# Designing an antibody Fv against a bacterial DUF2237 protein

The target, a bacterial DUF2237 domain-containing protein: MPERTPDRGRDRGRDRNVLGGPLEECGTDPLTGFYRDGCCTTGDADLGRHTICAVVTAEFLQHQRSIGNDLSTPAPHFRFPGLKPGDRWCVTAANWLRAHQDGFAAPVVLAATHQRTLDVVPLEVLESYAVDVPDDLAGL

The starting antibody Fv: VH: QVQLQQSGPDVVRPGVSVKISCKGSGYTFTDSFMHWVKQSHAKSLEWIGVIDTEKDEIKYNQKFKGKAAITVDKSSSTAYLELARLTSEDSAIYYCASVITSNKKIYWGQGTSVTVSS VL: DIVLTQSPATLSVTPGDSVSLSCRASQTVYFKLHWYQQKSHESPRLLIKYGFELESGIPSRFSGSGSGTDFTLSINSVETEDFGMYFCQQFRGLPRTFGAGTKLELK

Here is the predicted structure of the unmutated complex.
Amino acid sequence: MPERTPDRGRDRGRDRNVLGGPLEECGTDPLTGFYRDGCCTTGDADLGRHTICAVVTAEFLQHQRSIGNDLSTPAPHFRFPGLKPGDRWCVTAANWLRAHQDGFAAPVVLAATHQRTLDVVPLEVLESYAVDVPDDLAGL
Amino acid sequence: QVQLQQSGPDVVRPGVSVKISCKGSGYTFTDSFMHWVKQSHAKSLEWIGVIDTEKDEIKYNQKFKGKAAITVDKSSSTAYLELARLTSEDSAIYYCASVITSNKKIYWGQGTSVTVSS
Amino acid sequence: DIVLTQSPATLSVTPGDSVSLSCRASQTVYFKLHWYQQKSHESPRLLIKYGFELESGIPSRFSGSGSGTDFTLSINSVETEDFGMYFCQQFRGLPRTFGAGTKLELK
Repeated sequence: MPERTPDRGRDRGRDRNVLGGPLEECGTDPLTGFYRDGCCTTGDADLGRHTICAVVTAEFLQHQRSIGNDLSTPAPHFRFPGLKPGDRWCVTAANWLRAHQDGFAAPVVLAATHQRTLDVVPLEVLESYAVDVPDDLAGL
Repeated sequence: QVQLQQSGPDVVRPGVSVKISCKGSGYTFTDSFMHWVKQSHAKSLEWIGVIDTEKDEIKYNQKFKGKAAITVDKSSSTAYLELARLTSEDSAIYYCASVITSNKKIYWGQGTSVTVSS
Repeated sequence: DIVLTQSPATLSVTPGDSVSLSCRASQTVYFKLHWYQQKSHESPRLLIKYGFELESGIPSRFSGSGSGTDFTLSINSVETEDFGMYFCQQFRGLPRTFGAGTKLELK
């Protein structure tokens, strides 16, 4: 992770979403985020890039299990509660992208999805699954 | 408290125009997209178009270009749908529907009946 | 235009029955699909957003599932106030389009 450069006046330590705004909270019940702070923040320790705020569906959870990513079974050692359909969770960009390619991607909350997701998934693809930003005409 | 109040029913002759109003209250009118929907005799619903009430940008269903004109009056928080050169095929119930940008809520007006009668 | 095909056209049921209504899209709409209820002489009422999300104030006996081209609205234990028309509506593409509806009526 690049070190912050204070002499340039850059926005230090403030995470941005894929829309260019401040990263919003993804969810706290269950408490999500790589750092379990409710936000899809990322850093050097986050090798998986848990940057996409997804609203998991039954189909997404089943798909993730089928590729070896069991998101339904609690794992308390990792502070992982097990997910149910409707839960918001910071999922890895790569696993979400694989779900998209296989036709099982979950809806995403763009305002809560970290800007680094764009290194893996194009914004146009994410926008197709967004549930928090009006698609070109506010959703009707 | 959000409310969309539409103008009352119209019975008109073929060939005239009608202008339907939809007044929004209980929210910031310019924080919305206003849609218009036609419901004809088969209970089928057809989307007419939408206006961005802040930017005045309009998109129409191609089927209604030349028939429908959507406008807004920001000072009165009112949207309008004008239907030109009415025929019996234009007899329907017309709805406005507002999608509020900040909370994504969708509100519908009560509908306005237009009857084209010779 | 994206065509939405609803089936069946009519469901005749007794209160307490559980039912499922189908909406199929001619091309993927991802999750950009709403379900509406419309009772006689009323405006449409939003029930389900994005194919799955229950709108606030809607009873929990309603649920939605599916994505892409195949969507289902389910009603667990139909109540008498549930009779009326049910429409799916897509907002993936322009023009916005609606299904022809499913009529839920007393047997």

The site consists mainly of the target's C-terminal stretch, which runs from a helix at Glu127, Ser128 and Tyr129 through a loop ending at Leu140. Target Val55, Thr57 and Pro107 form an adjoining patch. The light chain meets this patch and the helix, while both chains contact the tail.

Antibody residues are labelled heavy or light and numbered sequentially along each chain. All structures and effects described here are computed, and none is confirmed by experiment. Each candidate is built on and compared with the current lead, initially the starting design.

1. Under light Y30L, predicted affinity for the target goes down. Light Tyr30, in CDR-L1, lies against target Ser128 and Tyr129, whereas the leucine candidate cannot be placed reliably. A broad aromatic ring may cover this part of the helix better than a branched side chain. The starting design remains the lead.

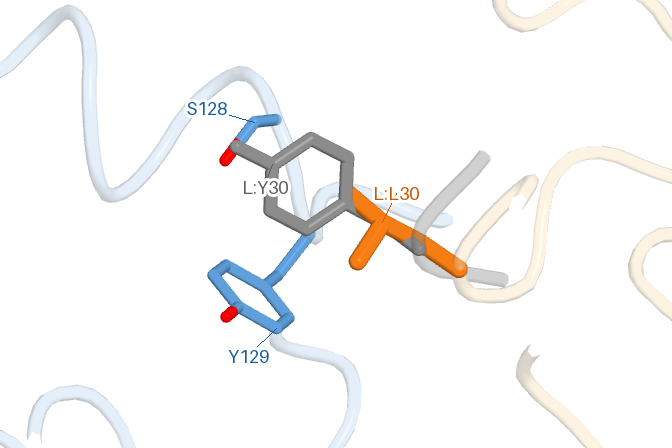
Light Y30L beside target Ser128 and Tyr129, with the old side chain gray, the new one orange and target residues blue. Each close-up shows one of several predicted models, with close polar atoms joined by dashes; a bond that most other predictions lack is treated as absent in the text.

2. For light F31Y, the predicted outcome is a loss of affinity. Light Phe31, also in CDR-L1, nestles among target Thr57, Pro107 and Tyr129. Tyrosine adds only a hydroxyl, yet the binding geometry becomes uncertain, suggesting that the patch accommodates an extra polar group poorly. Phenylalanine stays.

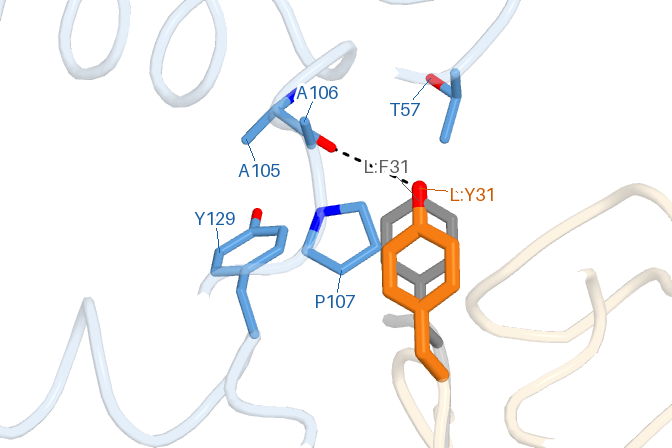
Light F31Y with target Thr57, Pro107 and Tyr129.

3. Light R96S is a large predicted gain for binding. In CDR-L3, light Arg96 touches target Leu140 and hydrogen-bonds to its backbone, while serine only grazes target Leu137. The contacts alone do not explain the gain, although removing a bulky side chain may let the tail settle between the chains. This candidate becomes the current lead.

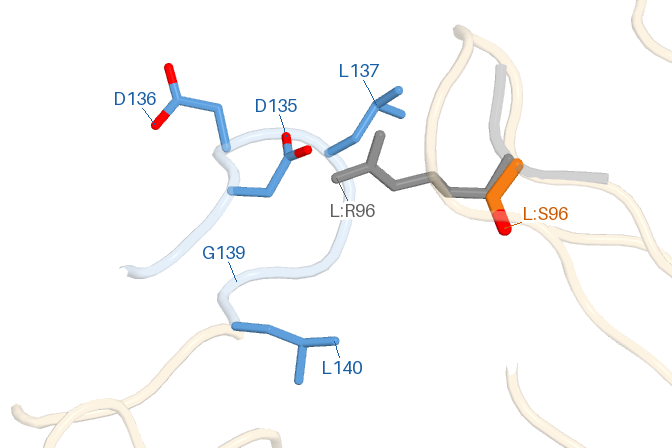
Light R96S with target Leu137, Gly139 and Leu140.

4. The light F31T mutant is predicted to be strongly affinity-reducing. The ring that meets target Thr57, Pro107 and Tyr129 is gone, and no dependable arrangement emerges. Together with the tyrosine result, this suggests that the patch prefers a large, wholly nonpolar partner. The change is dropped.

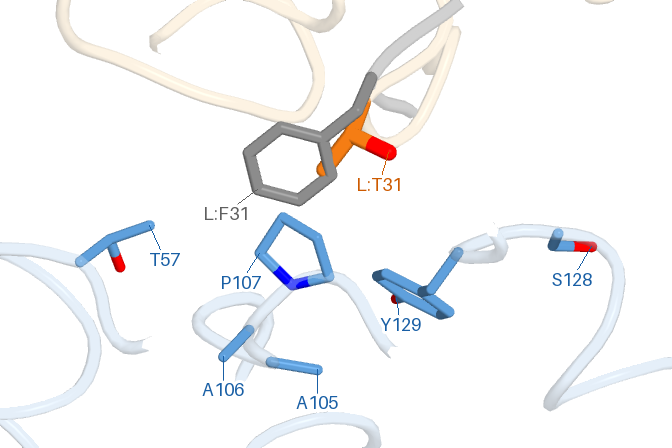
Light F31T with target Thr57, Pro107 and Tyr129.

5. Under light Y50T/F52W, predicted affinity falls sharply. In the lead's CDR-L2, light Tyr50 rests on target Val131, and light Phe52 on target Val55 and Pro107. The new contacts cannot be assigned with confidence. Lost packing at the first position or crowding at the second could be responsible, and neither change is kept.

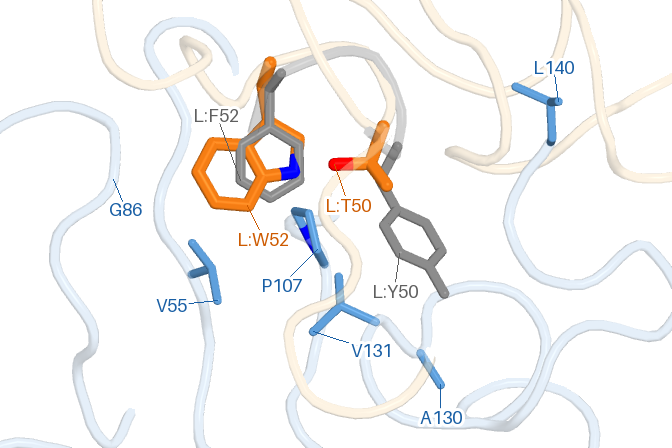
Light Y50T/F52W with target Val55, Pro107 and Val131.

6. For light Y30N, the computed result is lower affinity. Asparagine still touches target Tyr129 and replaces the ring's packing against target Ser128 with hydrogen bonds to that residue's backbone and side chain. These bonds probably do not repay the lost aromatic surface, since water can satisfy the same groups. The lead is unchanged.

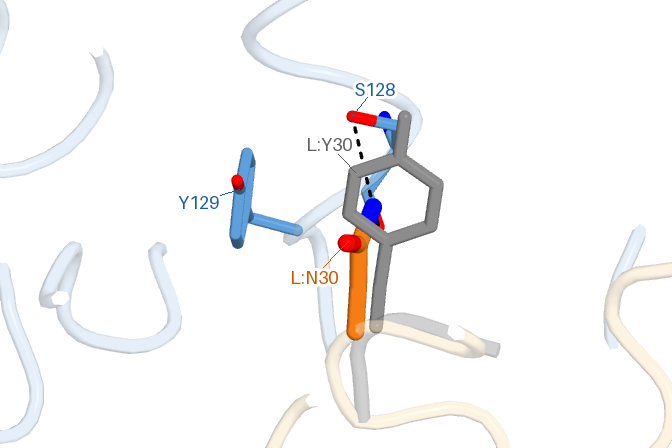
Light Y30N with target Ser128 and Tyr129.

7. Heavy K104H/light Y50I is a predicted loss for binding. In CDR-H3, histidine preserves the lysine's hydrogen bond to the backbone of target Asp132 but loses target Val133 and Pro134. Light Ile50 still meets target Val131. The antibody shifts and gains contacts elsewhere, including a hydrogen bond from light His34 to the backbone of target Leu140. These apparently fail to compensate, though neither change can be blamed alone. Both are discarded.

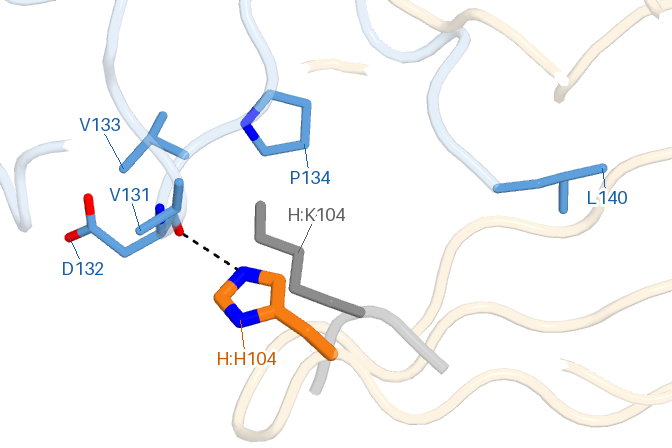
Heavy K104H with target Asp132, Val133 and Pro134.

8. The light K32W/L94N mutant is modelled as strongly affinity-reducing. In the lead, light Lys32 of CDR-L1 hydrogen-bonds to the backbone of target Ala130, and light Leu94 of CDR-L3 brushes target Leu137. The candidate has no well-defined binding mode. Replacing a flexible, charged donor with a bulky ring is a plausible cause, but the asparagine may contribute. The current lead stands.

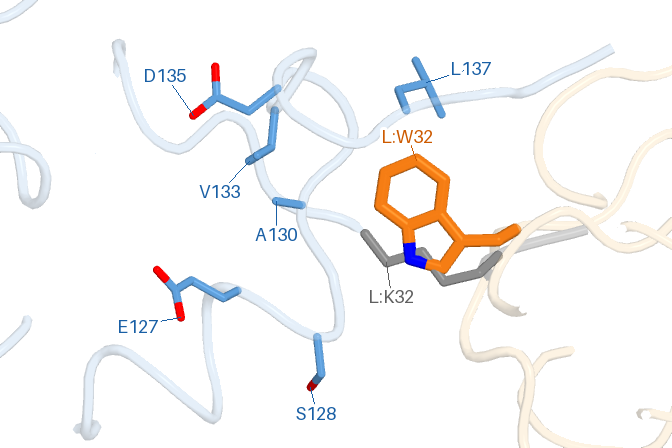
Light K32W with target Glu127, Ala130 and Asp135.

9. Under heavy F33Y/K104L, predicted affinity goes up. In CDR-H1, heavy Phe33 only skims target Asp136, whereas tyrosine lies against target Pro134 and Ala138. Heavy Leu104 gives up the lysine's hydrogen bond but keeps its packing along target Asp132, Val133 and Pro134. Histidine kept the bond and lost packing, so coverage may matter more here, although neither substitution is tested alone. Elsewhere, heavy Lys59 gains a hydrogen bond to the backbone of target Asp136, and heavy His35 loses contact with target Ala138. Both changes enter the lead.

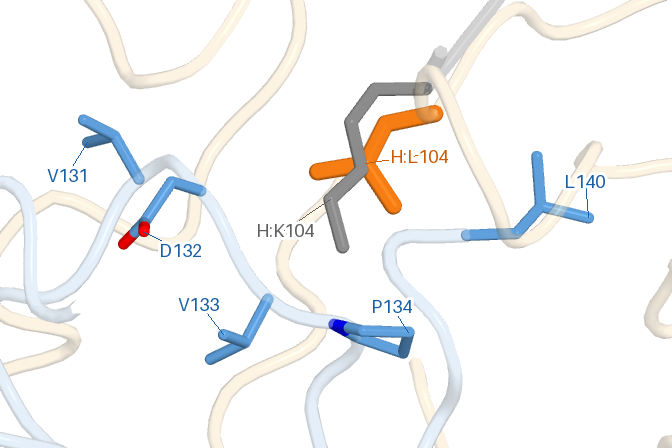
Heavy K104L with target Asp132, Val133 and Pro134.

10. For light Y30N, now made in the new lead, the predicted outcome is a loss of affinity. Asparagine again hydrogen-bonds to target Ser128 and touches target Tyr129. The repeated result supports the inference that the ring's packing is worth more than these polar contacts. Tyrosine is retained.

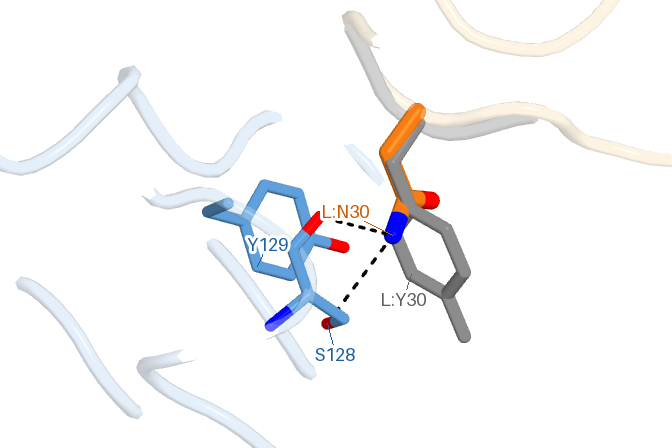
Light Y30N beside target Ser128 and Tyr129.

11. Light Y30N/S96R is a large predicted loss for binding. It removes both the ring at the target helix and light Ser96, which in this lead hydrogen-bonds to the backbone of target Leu140. No reliable placement results. Because light Y30N alone costs less, the returning arginine probably adds to the damage, consistent with crowding of the tail. Neither change is carried forward.

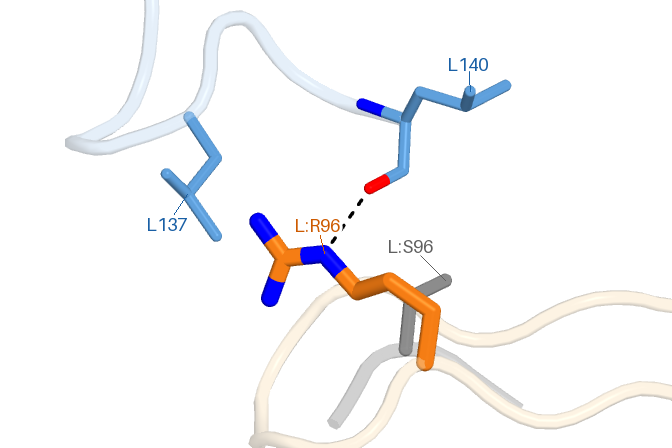
Light S96R with target Leu137 and Leu140.

12. The light F52I/Q89N mutant is predicted to be affinity-enhancing. Light Ile52 keeps contact with target Pro107 but no longer reaches target Val55. In CDR-L3, light Gln89 packs against and hydrogen-bonds to target Leu140, which the shorter asparagine hardly reaches. Contacts around the tail reorganize: heavy His35 and light Tyr36 gain hydrogen bonds to the target backbone at Ala138 and Leu140, respectively. Light His34 trades a bond to target Gly139 for packing against target Leu140, and light Ser96 loses its bond. Extra room may seat the tail better, but the two changes cannot be separated. Both join the lead.

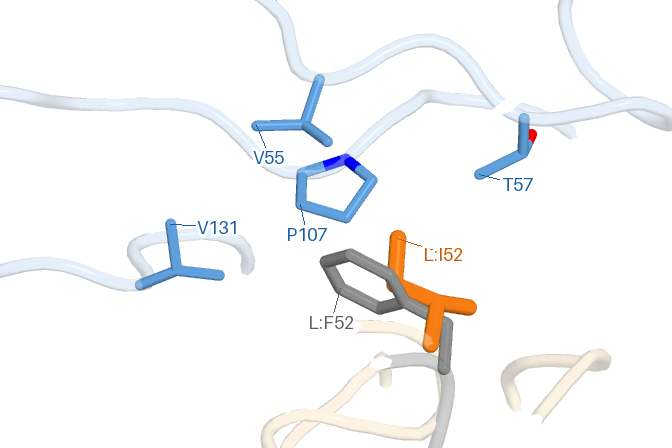
Light F52I with target Val55 and Pro107.

13. Under light F91K/L94Y, expected affinity drops steeply. Light Phe91, in CDR-L3, contacts target Asp135, Gly139 and Leu140, while lysine reaches only target Asp136. Light Leu94 rests on target Leu137, while tyrosine finds no steady partner. Heavy His35, Trp47 and Ala97 also lose contacts with the tail, suggesting that the pair disrupts its largely nonpolar seat. Both changes are rejected.

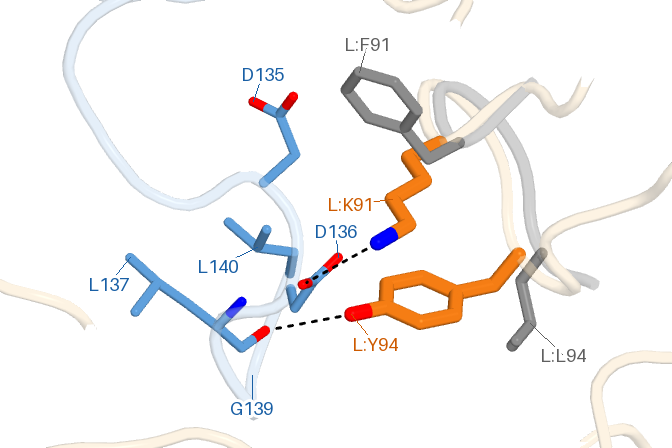
Light F91K/L94Y with target Asp135, Asp136, Leu137, Gly139 and Leu140.

14. For light E53M, the predicted outcome is a gain of affinity. Light Glu53, in CDR-L2, makes no consistent contact, whereas methionine reaches target Val131. A flexible, nonpolar side chain probably suits that valine better than a carboxylate does. The change is kept.

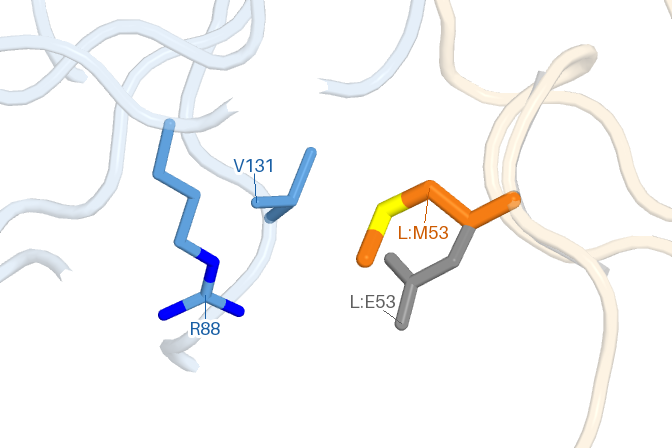
Light E53M with target Arg88 and Val131.

Candidate 14 is the best design overall, with predicted binding far better than at the start. It carries heavy F33Y/K104L and light F52I/E53M/Q89N/R96S.

Its sequence: VH: QVQLQQSGPDVVRPGVSVKISCKGSGYTFTDSYMHWVKQSHAKSLEWIGVIDTEKDEIKYNQKFKGKAAITVDKSSSTAYLELARLTSEDSAIYYCASVITSNLKIYWGQGTSVTVSS VL: DIVLTQSPATLSVTPGDSVSLSCRASQTVYFKLHWYQQKSHESPRLLIKYGIMLESGIPSRFSGSGSGTDFTLSINSVETEDFGMYFCNQFRGLPSTFGAGTKLELK

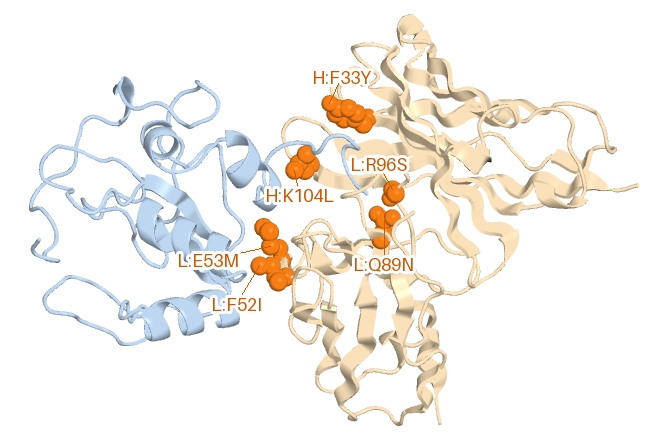
The final complex, with the target pale blue, the antibody pale orange and side chains that differ from the start as orange spheres.

At the target's helix and adjoining patch, the predictions favor aromatic rings, namely light Tyr30 and Phe31. Beside them, light Lys32 hydrogen-bonds to the target backbone and forms a salt bridge with target Asp135. Along the target's loop they favor nonpolar coverage, with light Tyr50 and Met53 on target Val131, and heavy Tyr33 and Leu104 around target Pro134.

The tail appears to need a roomy, mostly nonpolar seat with partners for its backbone. Light Phe91 and Leu94 and heavy Trp47, Ala97, Ile106 and Trp108 provide the lining, while heavy His35 and Lys59 and light His34 and Tyr36 supply hydrogen bonds. The small serine is strongly favored at light 96, whereas light Ile52 and Asn89 are supported only as a pair. The predictions argue against arginine at light 96, smaller replacements for light Tyr30 and polar replacements for light Phe31. On the evidence of paired changes, they also discourage disturbing light Lys32, Tyr50, Phe91 and Leu94.